# Fitting a minibinder to ribosomal protein L12

The site on eukaryotic 60S ribosomal protein L12 poses a mixed chemical problem. Greasy side chains on its strands lie beside small hydroxyl groups, with arginines and lysines close by. A binder has to cover the nonpolar surface while compensating any polar group it cuts off from water.

Target sequence: MAPKFDPNEIKIIYLRATGGEVGASSALAPKIGPLGLSPKKVGEDIAKATSQWKGLRVTVQLTIQNRQAAVSVVPSASSLVIKALKEPPRDRKKEKNIKHTGNITLDEVFDIARTMKSKSLAKELSGTVKEILGTAQSVGCTVDGQPPHDIIEGIDSGDVEVPEE

Starting minibinder, 70 residues: SREMIREEVREWFEGMLHDVDRDDPKEMREVRLEIREEARHFIRMLSEVLGFNRRDVARVFYRRMHREFN

A model of the two together, with the target as the first chain:
Amino acid sequence: MAPKFDPNEIKIIYLRATGGEVGASSALAPKIGPLGLSPKKVGEDIAKATSQWKGLRVTVQLTIQNRQAAVSVVPSASSLVIKALKEPPRDRKKEKNIKHTGNITLDEVFDIARTMKSKSLAKELSGTVKEILGTAQSVGCTVDGQPPHDIIEGIDSGDVEVPEE
Amino acid sequence: SREMIREEVREWFEGMLHDVDRDDPKEMREVRLEIREEARHFIRMLSEVLGFNRRDVARVFYRRMHREFN
């Protein structure tokens, strides 16, 4: 009888987690216990992999093969913008209405765009930068003290220079 | 199969909505933005890694997204 287990089979699970917290392990048990993984070990790996995201909600990817899990952070424009705001970590159980009313610099937007370029459909960095500015608008922050839309207009008119890389 | 696509999409949404305060409209808006941003990457990866038809994955994905946020 053919075995039901294939050690080359890949399972991918996405999970939003609070960076640096081990507590996600208790919520993981129903999802990964049947796959032969230790929720405690996976939770520890998630906390380690998200250590640069302390107190922030971030998406992680679990790549599971042969009863082992590789943990990676999935960067998103929204999470990178929120991280760049450098707001103090919040206890989400005590504060339910999270507001992002800060400012980031245009240089930070360029860096986020470079990070996100591989996931962007834009041909040039300037297109990716406008995508990040659109995300900043949706988050509700300013860029160089201006509404992100005004910077987008400056890029379109040529008044704001964007590096080619 | 379409059944396998639905299972993968269901698991993805459960993970993305994990520990989200559904009564907090701003938290729901933030997670919706991230789901919308990640949709194309997830659909592409599911088709390339697991071999599902991309159009079928997209159809199942966006039907589920509509259900979750409407």
């Amino acid at each position: 009888m053919a075995p039901k287990f294939d050690p080359n089979e890949i399972k991918i699970i996405y999970l939003r987690a609070t960076g640096g917290e081990v507590g996600a392990s208790s919520a993981l048990a129903p999802k990964i216990g049947p796959l032969g993984l230790s929720p405690k070990k996976v939770g520890e790996d998630i906390a380690k992999a998200t250590s640069q995201w302390k107190g922030l909600r971030v998406t992680v990817q679990l790549t599971i093969q042969n009863r082992q899990a590789a943990v990676s952070v999935v960067p998103s424009a929204s999470s990178l913008v929120i991280k760049a705001l450098k707001e103090p970590p919040r206890d989400r159980k005590k504060e339910k209405n999270i507001k992002h009313t800060g400012n980031i610099t245009l240089d930070e937007v360029f860096d986020i765009a470079r990070t996100m370029k591989s996931k962007s459909l834009a041909k040039e960095l300037s297109g990716t930068v406008k995508e990040i500015l659109g995300t900043a608008q949706s988050v509700g922050c300013t860029v160089d003290g201006q509404p992100p839309h005004d910077i987008i207009e400056g890029i379109d008119s040529g008044d704001v220079e964007v590096p080619e890389e | 199969s379409r059944e396998m696509i639905r299972e993968e999409v269901r698991e993805w949404f459960e993970g993305m909505l994990h520990d989200v305060d559904r009564d907090d409209p701003k938290e729901m808006r933030e997670v919706r933005l991230e789901i919308r941003e990640e949709a194309r990457h997830f659909i592409r990866m599911l088709s390339e890694v697991l071999g599902f038809n991309r159009r079928d994955v997209a159809r199942v994905f966006y039907r589920r997204m509509h259900r979750e946020f409407n």

The structures and binding effects here are all model predictions, and experiments might show something different. Each round applied edits to the template, meaning the best design so far. Edits always refer to the binder, and target residues are identified as such.

## Round 1: M16Q+H18P+E38V

M16 rested on target R16 and T59, H18 touched target L15, A27 and R57, and E38 paired with target K119. Carrying these edits, the binder was predicted to attach about as firmly, so the template stayed. Q16 hydrogen-bonded to target T59, V38 met target V74, and P18 had no steady partner. Gains and losses may have cancelled.

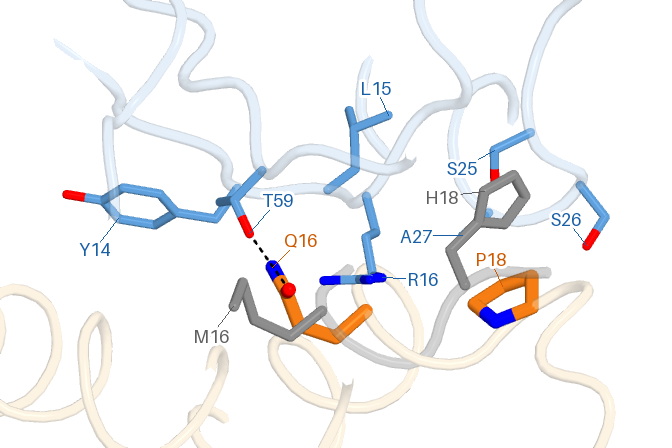
M16Q and H18P near target L15, R16, A27 and T59, with old side chains gray, new ones orange and target residues blue. In every panel, a dashed line is a polar contact in that particular model; a bond that most other predictions lack is treated as absent in the text.

## Round 2: W12M+L33S+E37D

W12 lay against target Y14 and L33 against target S138, while E37 hydrogen-bonded to the backbone of target A77 and S78. Following the edits, the complex showed improved predicted binding, and this became the template. M12 kept the tyrosine contact, S33 disengaged, and D37 only grazed target A77. Binder H41 gained contacts with target Y14 and Q61, which may have helped, though no single edit could be credited.

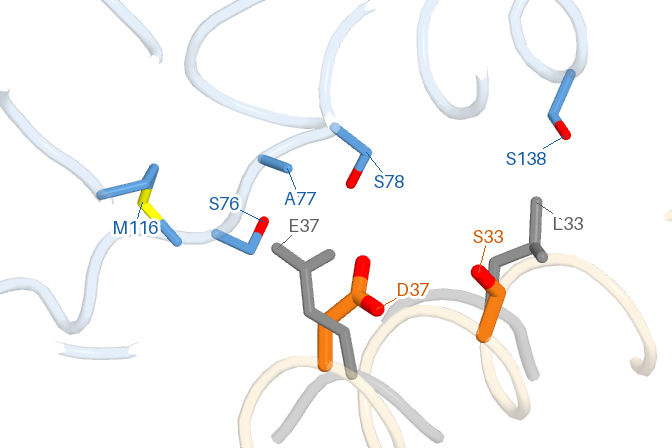
E37D and L33S beside target S76, A77, S78 and S138.

## Round 3: V31D+E38V

In helix 2, V31 leaned on target R16, while E38 hydrogen-bonded to target T59 and touched target V74 and S76. The pair was predicted to favor complex formation and was carried forward. D31 formed salt bridges with target R16 and R57, and V38 sat against target V74. Both plausibly suited their surroundings better, with an acid beside arginines and a hydrocarbon beside valine.

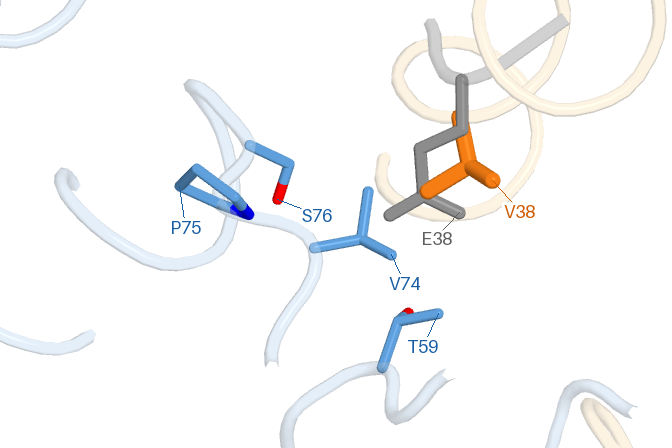
E38V among target T59, V74, P75 and S76.

## Round 4: H41L+L50P

H41 hydrogen-bonded to target Y14 and Q61, and L50 covered target I10 and I12. With these edits built in, the target was expected to find the binder a far looser partner. L41 touched only target V74, and P50 lost steady contact. Leucine cannot replace histidine's side-chain hydrogen bonds, and proline may have distorted the end of helix 2.

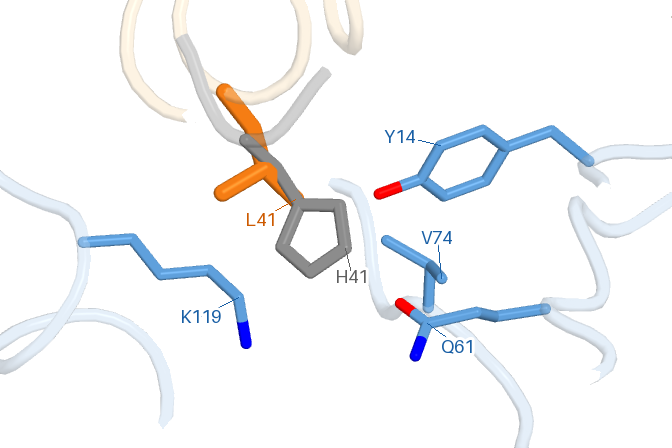
H41L beside target Y14, Q61 and V74.

## Round 5: G15D+E34L+F42Y

G15 made a backbone-to-backbone hydrogen bond with target R16, E34 hydrogen-bonded to target T59, S76 and S78, and F42 touched target Y14. With all three edits, the binder was predicted to attach much less firmly. D15 paired with target K31 but lost the backbone bond, L34 kept only contact with target R16, and Y42 stayed on target Y14. The missing hydrogen bonds were a plausible cause.

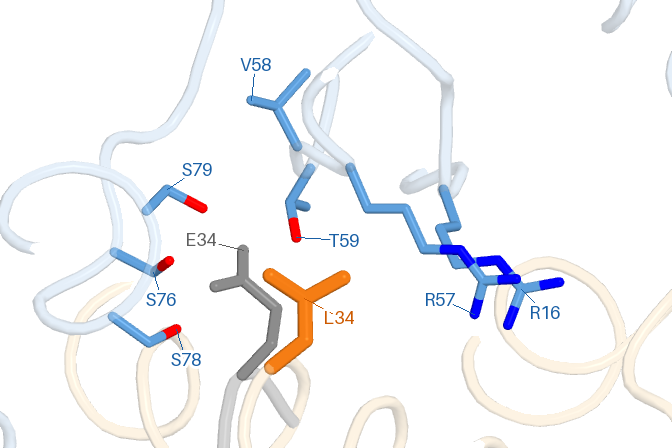
E34L facing target R16, T59, S76 and S78.

## Round 6: E34I

This time E34, which reached target T59, S76 and S78 from helix 2, changed alone. Following E34I, the modelled complex showed impaired binding. I34 still rested on target R16 but made none of those hydrogen bonds, and binder D37 lost its bond to the backbone of target S78. This hydroxyl-rich patch apparently needed a hydrogen-bond acceptor.

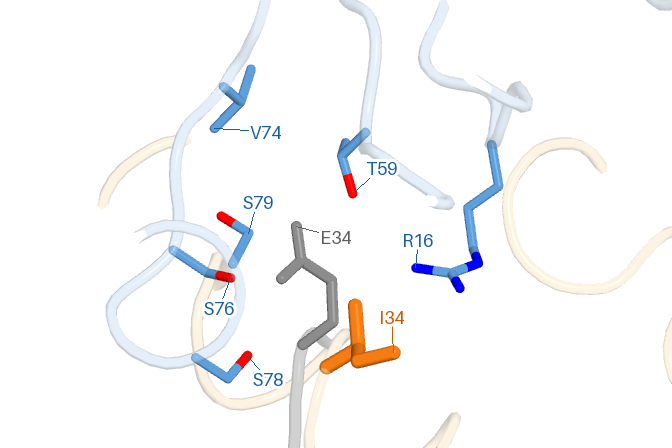
E34I near target R16, T59, S76 and S78.

## Round 7: E8D+E34L

E8 in helix 1 formed a salt bridge with target K11, while E34 held the hydroxyl-rich patch. The combination was computed to strongly disfavor complex formation. No reliable bound arrangement emerged, so new contacts could not be read. The result fitted the earlier losses of E34, although E8D may have contributed.

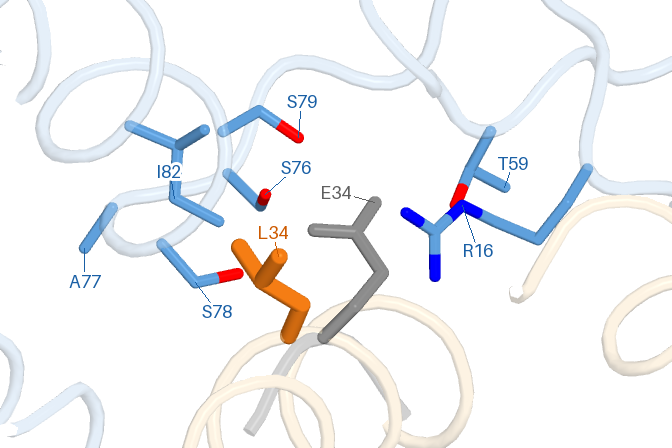
E34L near target T59, S76 and S78, with the variant laid onto the earlier design's pose.

## Round 8: E14Y+G15Y+F42M

E14 paired with target K31, G15 bonded to the backbone of target R16, and F42 touched target Y14. The target was predicted to find this variant an essentially unchanged partner, and the template stayed. Binder Y14 found no steady contact, but Y15 lay against target I13, L15 and L28, and M42 remained on target Y14. The new packing may have offset the lost polar contacts.

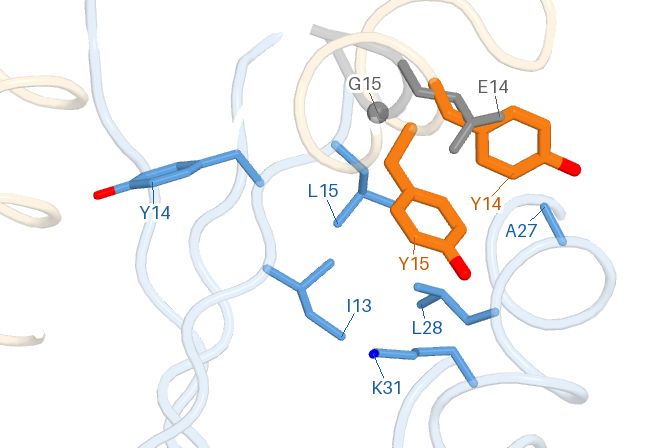
G15Y and E14Y near target I13, L15, L28 and K31.

## Round 9: S33L

S33 in helix 2 had no lasting contact with the target. Carrying S33L, the binder was predicted to attach more firmly, and it became the template. The restored leucine reached target S78 and S138, probably covering surface that serine was too small to fill, and binder D19 engaged target R92. This suggested that round 2 had gained despite L33S.

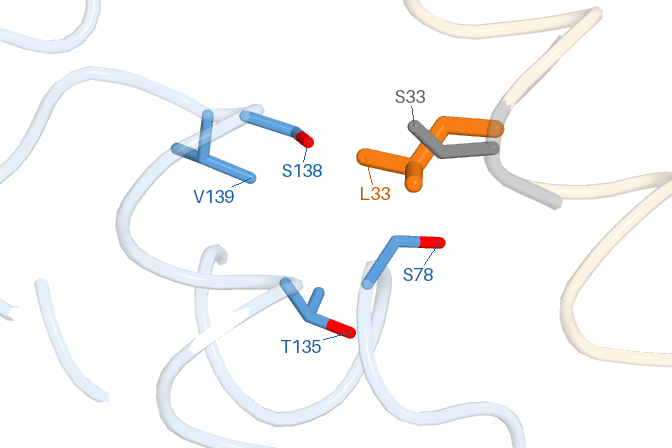
S33L beside target S78, T135, S138 and V139.

## Round 10: D19N+D21P+R36W

In the binder's loop, D19 paired with target R57 and R92, and D21 with target K96. R36 in helix 2 had no steady partner. After these edits, computed binding was severely impaired. N19 and P21 only brushed the target, and W36 stayed unengaged. Removing loop acids probably cost electrostatic attraction, and proline may also have reshaped the loop.

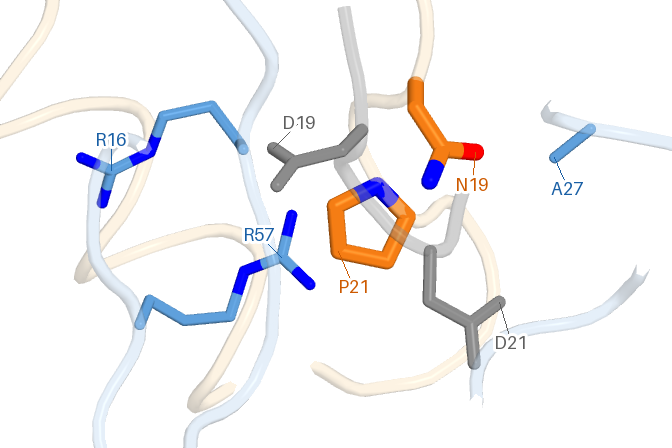
D19N and D21P near target R16, A27 and R57, with the old binder laid onto the new pose.

## Round 11: D24N

The loop residue D24 hydrogen-bonded to the backbone of target N97. D24N was predicted to leave complex formation about unaffected and was not kept. N24 made no steady contact, and binder K26 also let go of target N97, so these contacts seemed to contribute little.

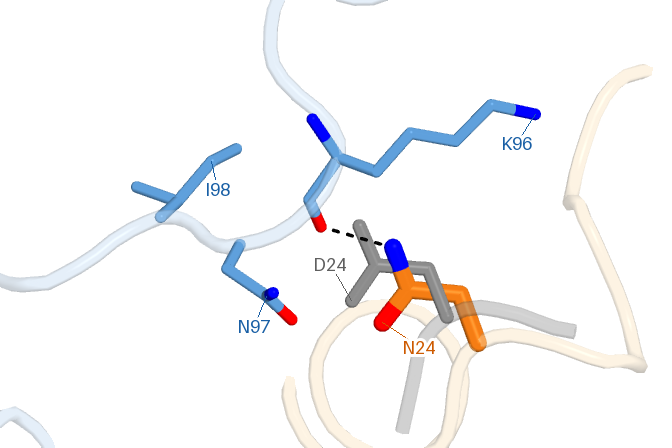
D24N beside target K96, N97 and I98.

## Round 12: M16Y+D21E

M16 touched target T59, and D21 paired with target K96. With both replaced, the target was expected to find the binder a much looser partner. Y16 settled on target R16, E21 lost the salt bridge, and binder G15 and H18 lost their bonds to the backbone of target R16. The bulky ring or the longer acid may have displaced this stretch.

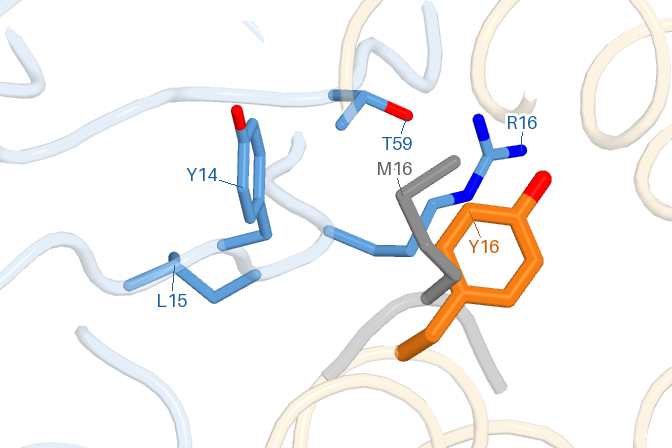
M16Y among target Y14, L15, R16 and T59.

## Round 13: E34I+V49M

E34 bonded to target T59, S76 and S78, while V49 covered target I10 and I12. Carrying this pair, the binder was predicted to attach far less firmly. I34 again gave up the hydrogen bonds, whereas M49 kept valine's partners. The drop exceeded that in round 6, hinting at a cost from methionine, but the template had also changed.

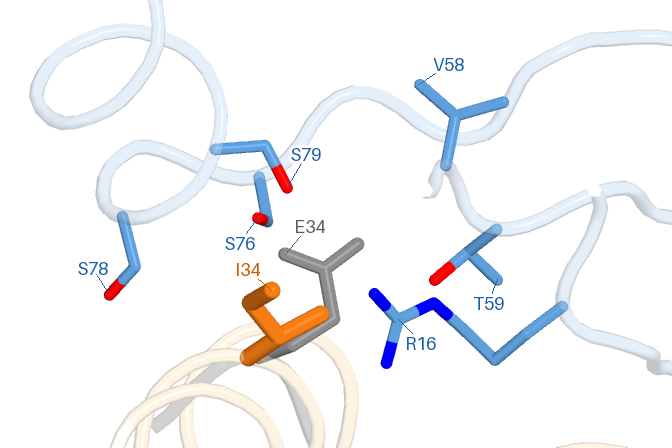
E34I facing target R16, T59, S76 and S78.

## Round 14: E27R+M45L

E27 formed a salt bridge with target R92, and M45 touched target I12. Following the edits, the complex showed weaker predicted binding. L45 contacted target I12 and Y14, but R27 put positive charge near target R57, and the binder's loop lost salt bridges to target R92 and K96. Repulsion seemed the likelier explanation.

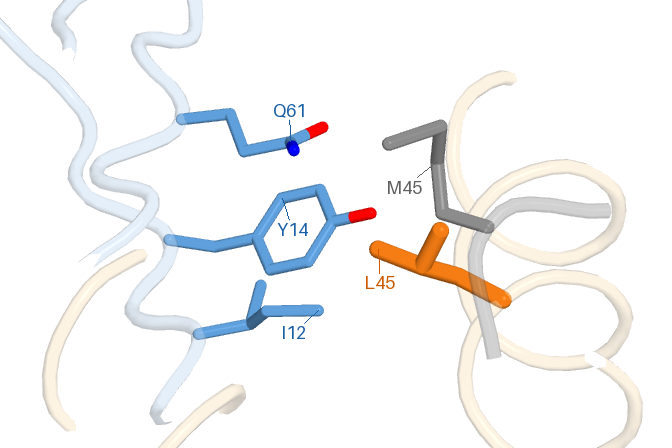
M45L beside target I12, Y14 and Q61.

## Round 15: E30R+H41F

E30 hydrogen-bonded to target H100, and H41 to target Y14 and Q61. Together, the edits were predicted to heavily disfavor complex formation. The binder could not be placed with confidence. Adding positive charge near a basic loop and removing histidine's polar atoms were both plausible liabilities.

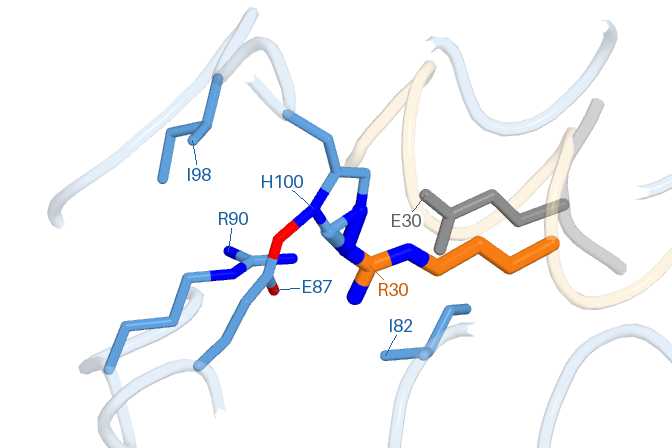
E30R near target I82, R90, I98 and H100.

## Round 16: V38Y+R40W+V49Y

Along helix 2, V38 touched target V74, R40 touched target L121, and V49 touched target I10 and I12. With these aromatics installed, the target was expected to find the binder a far looser partner. The modelled placement was too uncertain to assign contacts, though large rings may have crowded places where valine had fitted.

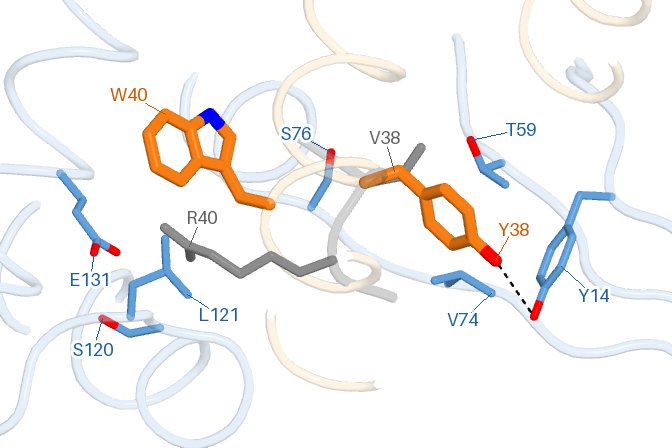
V38Y and R40W near target T59, V74 and L121.

## Round 17: F42L

F42 in helix 2 lay against target Y14. Carrying F42L, the binder was predicted to attach much less firmly. L42 still touched that tyrosine, but binder G15 and H18 lost their bonds to target R16, and M16 left target T59. Methionine had been tolerated alongside other edits in round 8, so leucine's branched shape may have mattered more than the missing ring.

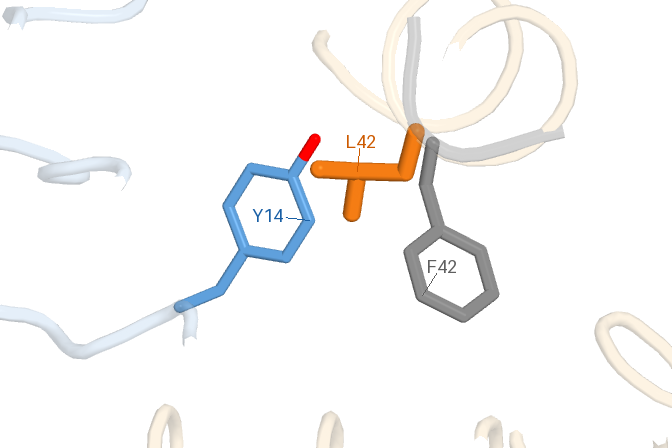
F42L beside target Y14.

## Round 18: D24L+L33H

D24 bonded to the backbone of target N97, and L33 rested on target S78 and S138. After these edits, the complex showed greatly impaired computed binding, with no dependable bound arrangement. Since round 11 had lost the D24 bond harmlessly, suspicion fell on the polar H33, although leucine in the loop could have carried its own cost.

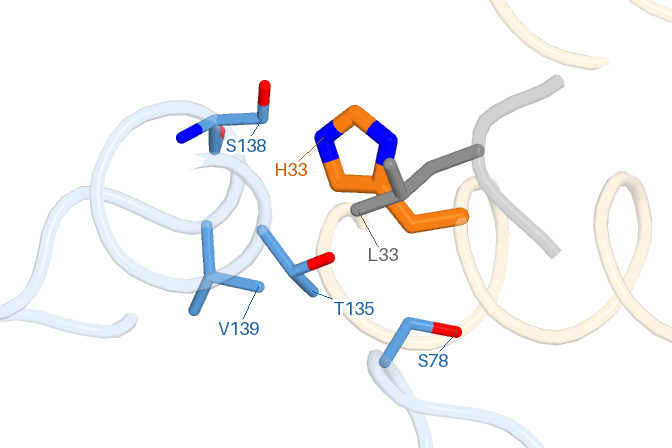
L33H near target S78, S138 and V139, with the variant laid onto the earlier design's pose.

## Round 19: M12F+K26G

M12 in helix 1 touched target Y14, and K26, near the start of helix 2, touched target N97 and I98. The pair was predicted to favor complex formation and became the template. F12 stayed on the tyrosine, and the G26 backbone hydrogen-bonded to target N97. Binder P25, E30 and L33 gained contacts with target N97, I82 and V139, respectively. Glycine may have allowed a closer approach, but its effect could not be separated from that of phenylalanine.

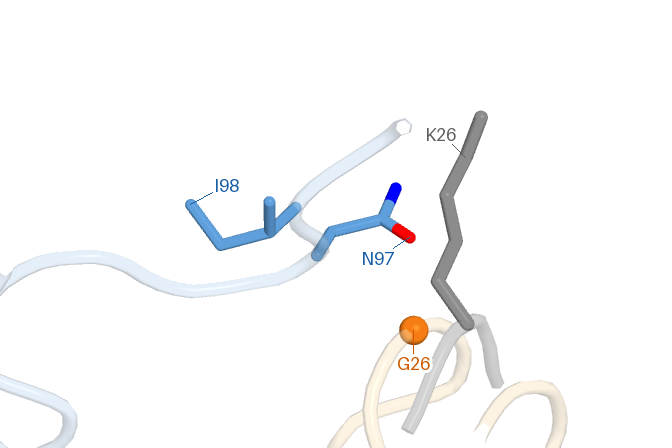
K26G beside target N97 and I98.

## What this target wants from a binder

The round 19 design ranked best overall, with a confidently modelled interface and far better predicted binding than the start. Its net edits were W12F+K26G+V31D+E37D+E38V.

Final sequence: SREMIREEVREFFEGMLHDVDRDDPGEMREDRLEIRDVARHFIRMLSEVLGFNRRDVARVFYRRMHREFN

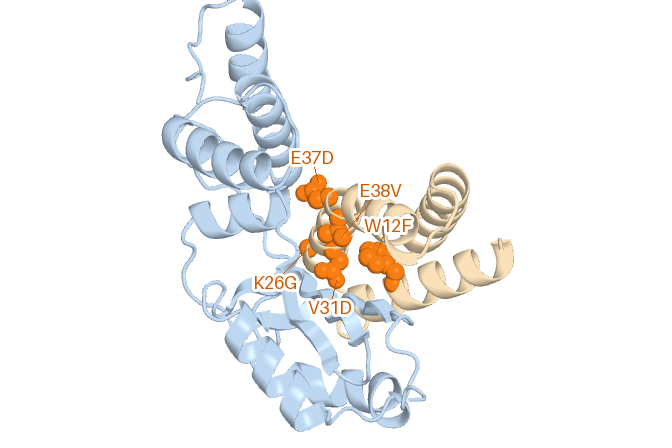
The whole final complex, with the target pale blue, the binder pale orange and side chains that differ from the start as orange spheres.

The predictions favored acids facing the target's basic residues: binder D19, D21, E27 and D31 together engaged target R16, R57, R92 and K96. They also favored hydrogen-bonding side chains along helix 2. The clearest case was E34 against target T59, S76 and S78. The case for H41 against target Y14 and Q61, and for E30 against target H100, rested on combined edits.

Around these polar contacts, the predictions favored nonpolar side chains of suitable shape. Single edits supported L33 near target S138 and F42 on target Y14. The best design also placed F12 on that tyrosine, M16 on target T59, V38 on target V74, and M45, V49 and L50 over the patch formed by target I10 and I12, with a small G26 beside target N97.

The predictions argued most directly against a hydrophobic side chain at binder position 34 and leucine at 42. Less directly, they argued against arginine at 27 or 30, neutral residues at 19 and 21, large rings at 16, 38, 40 and 49, and proline at 50.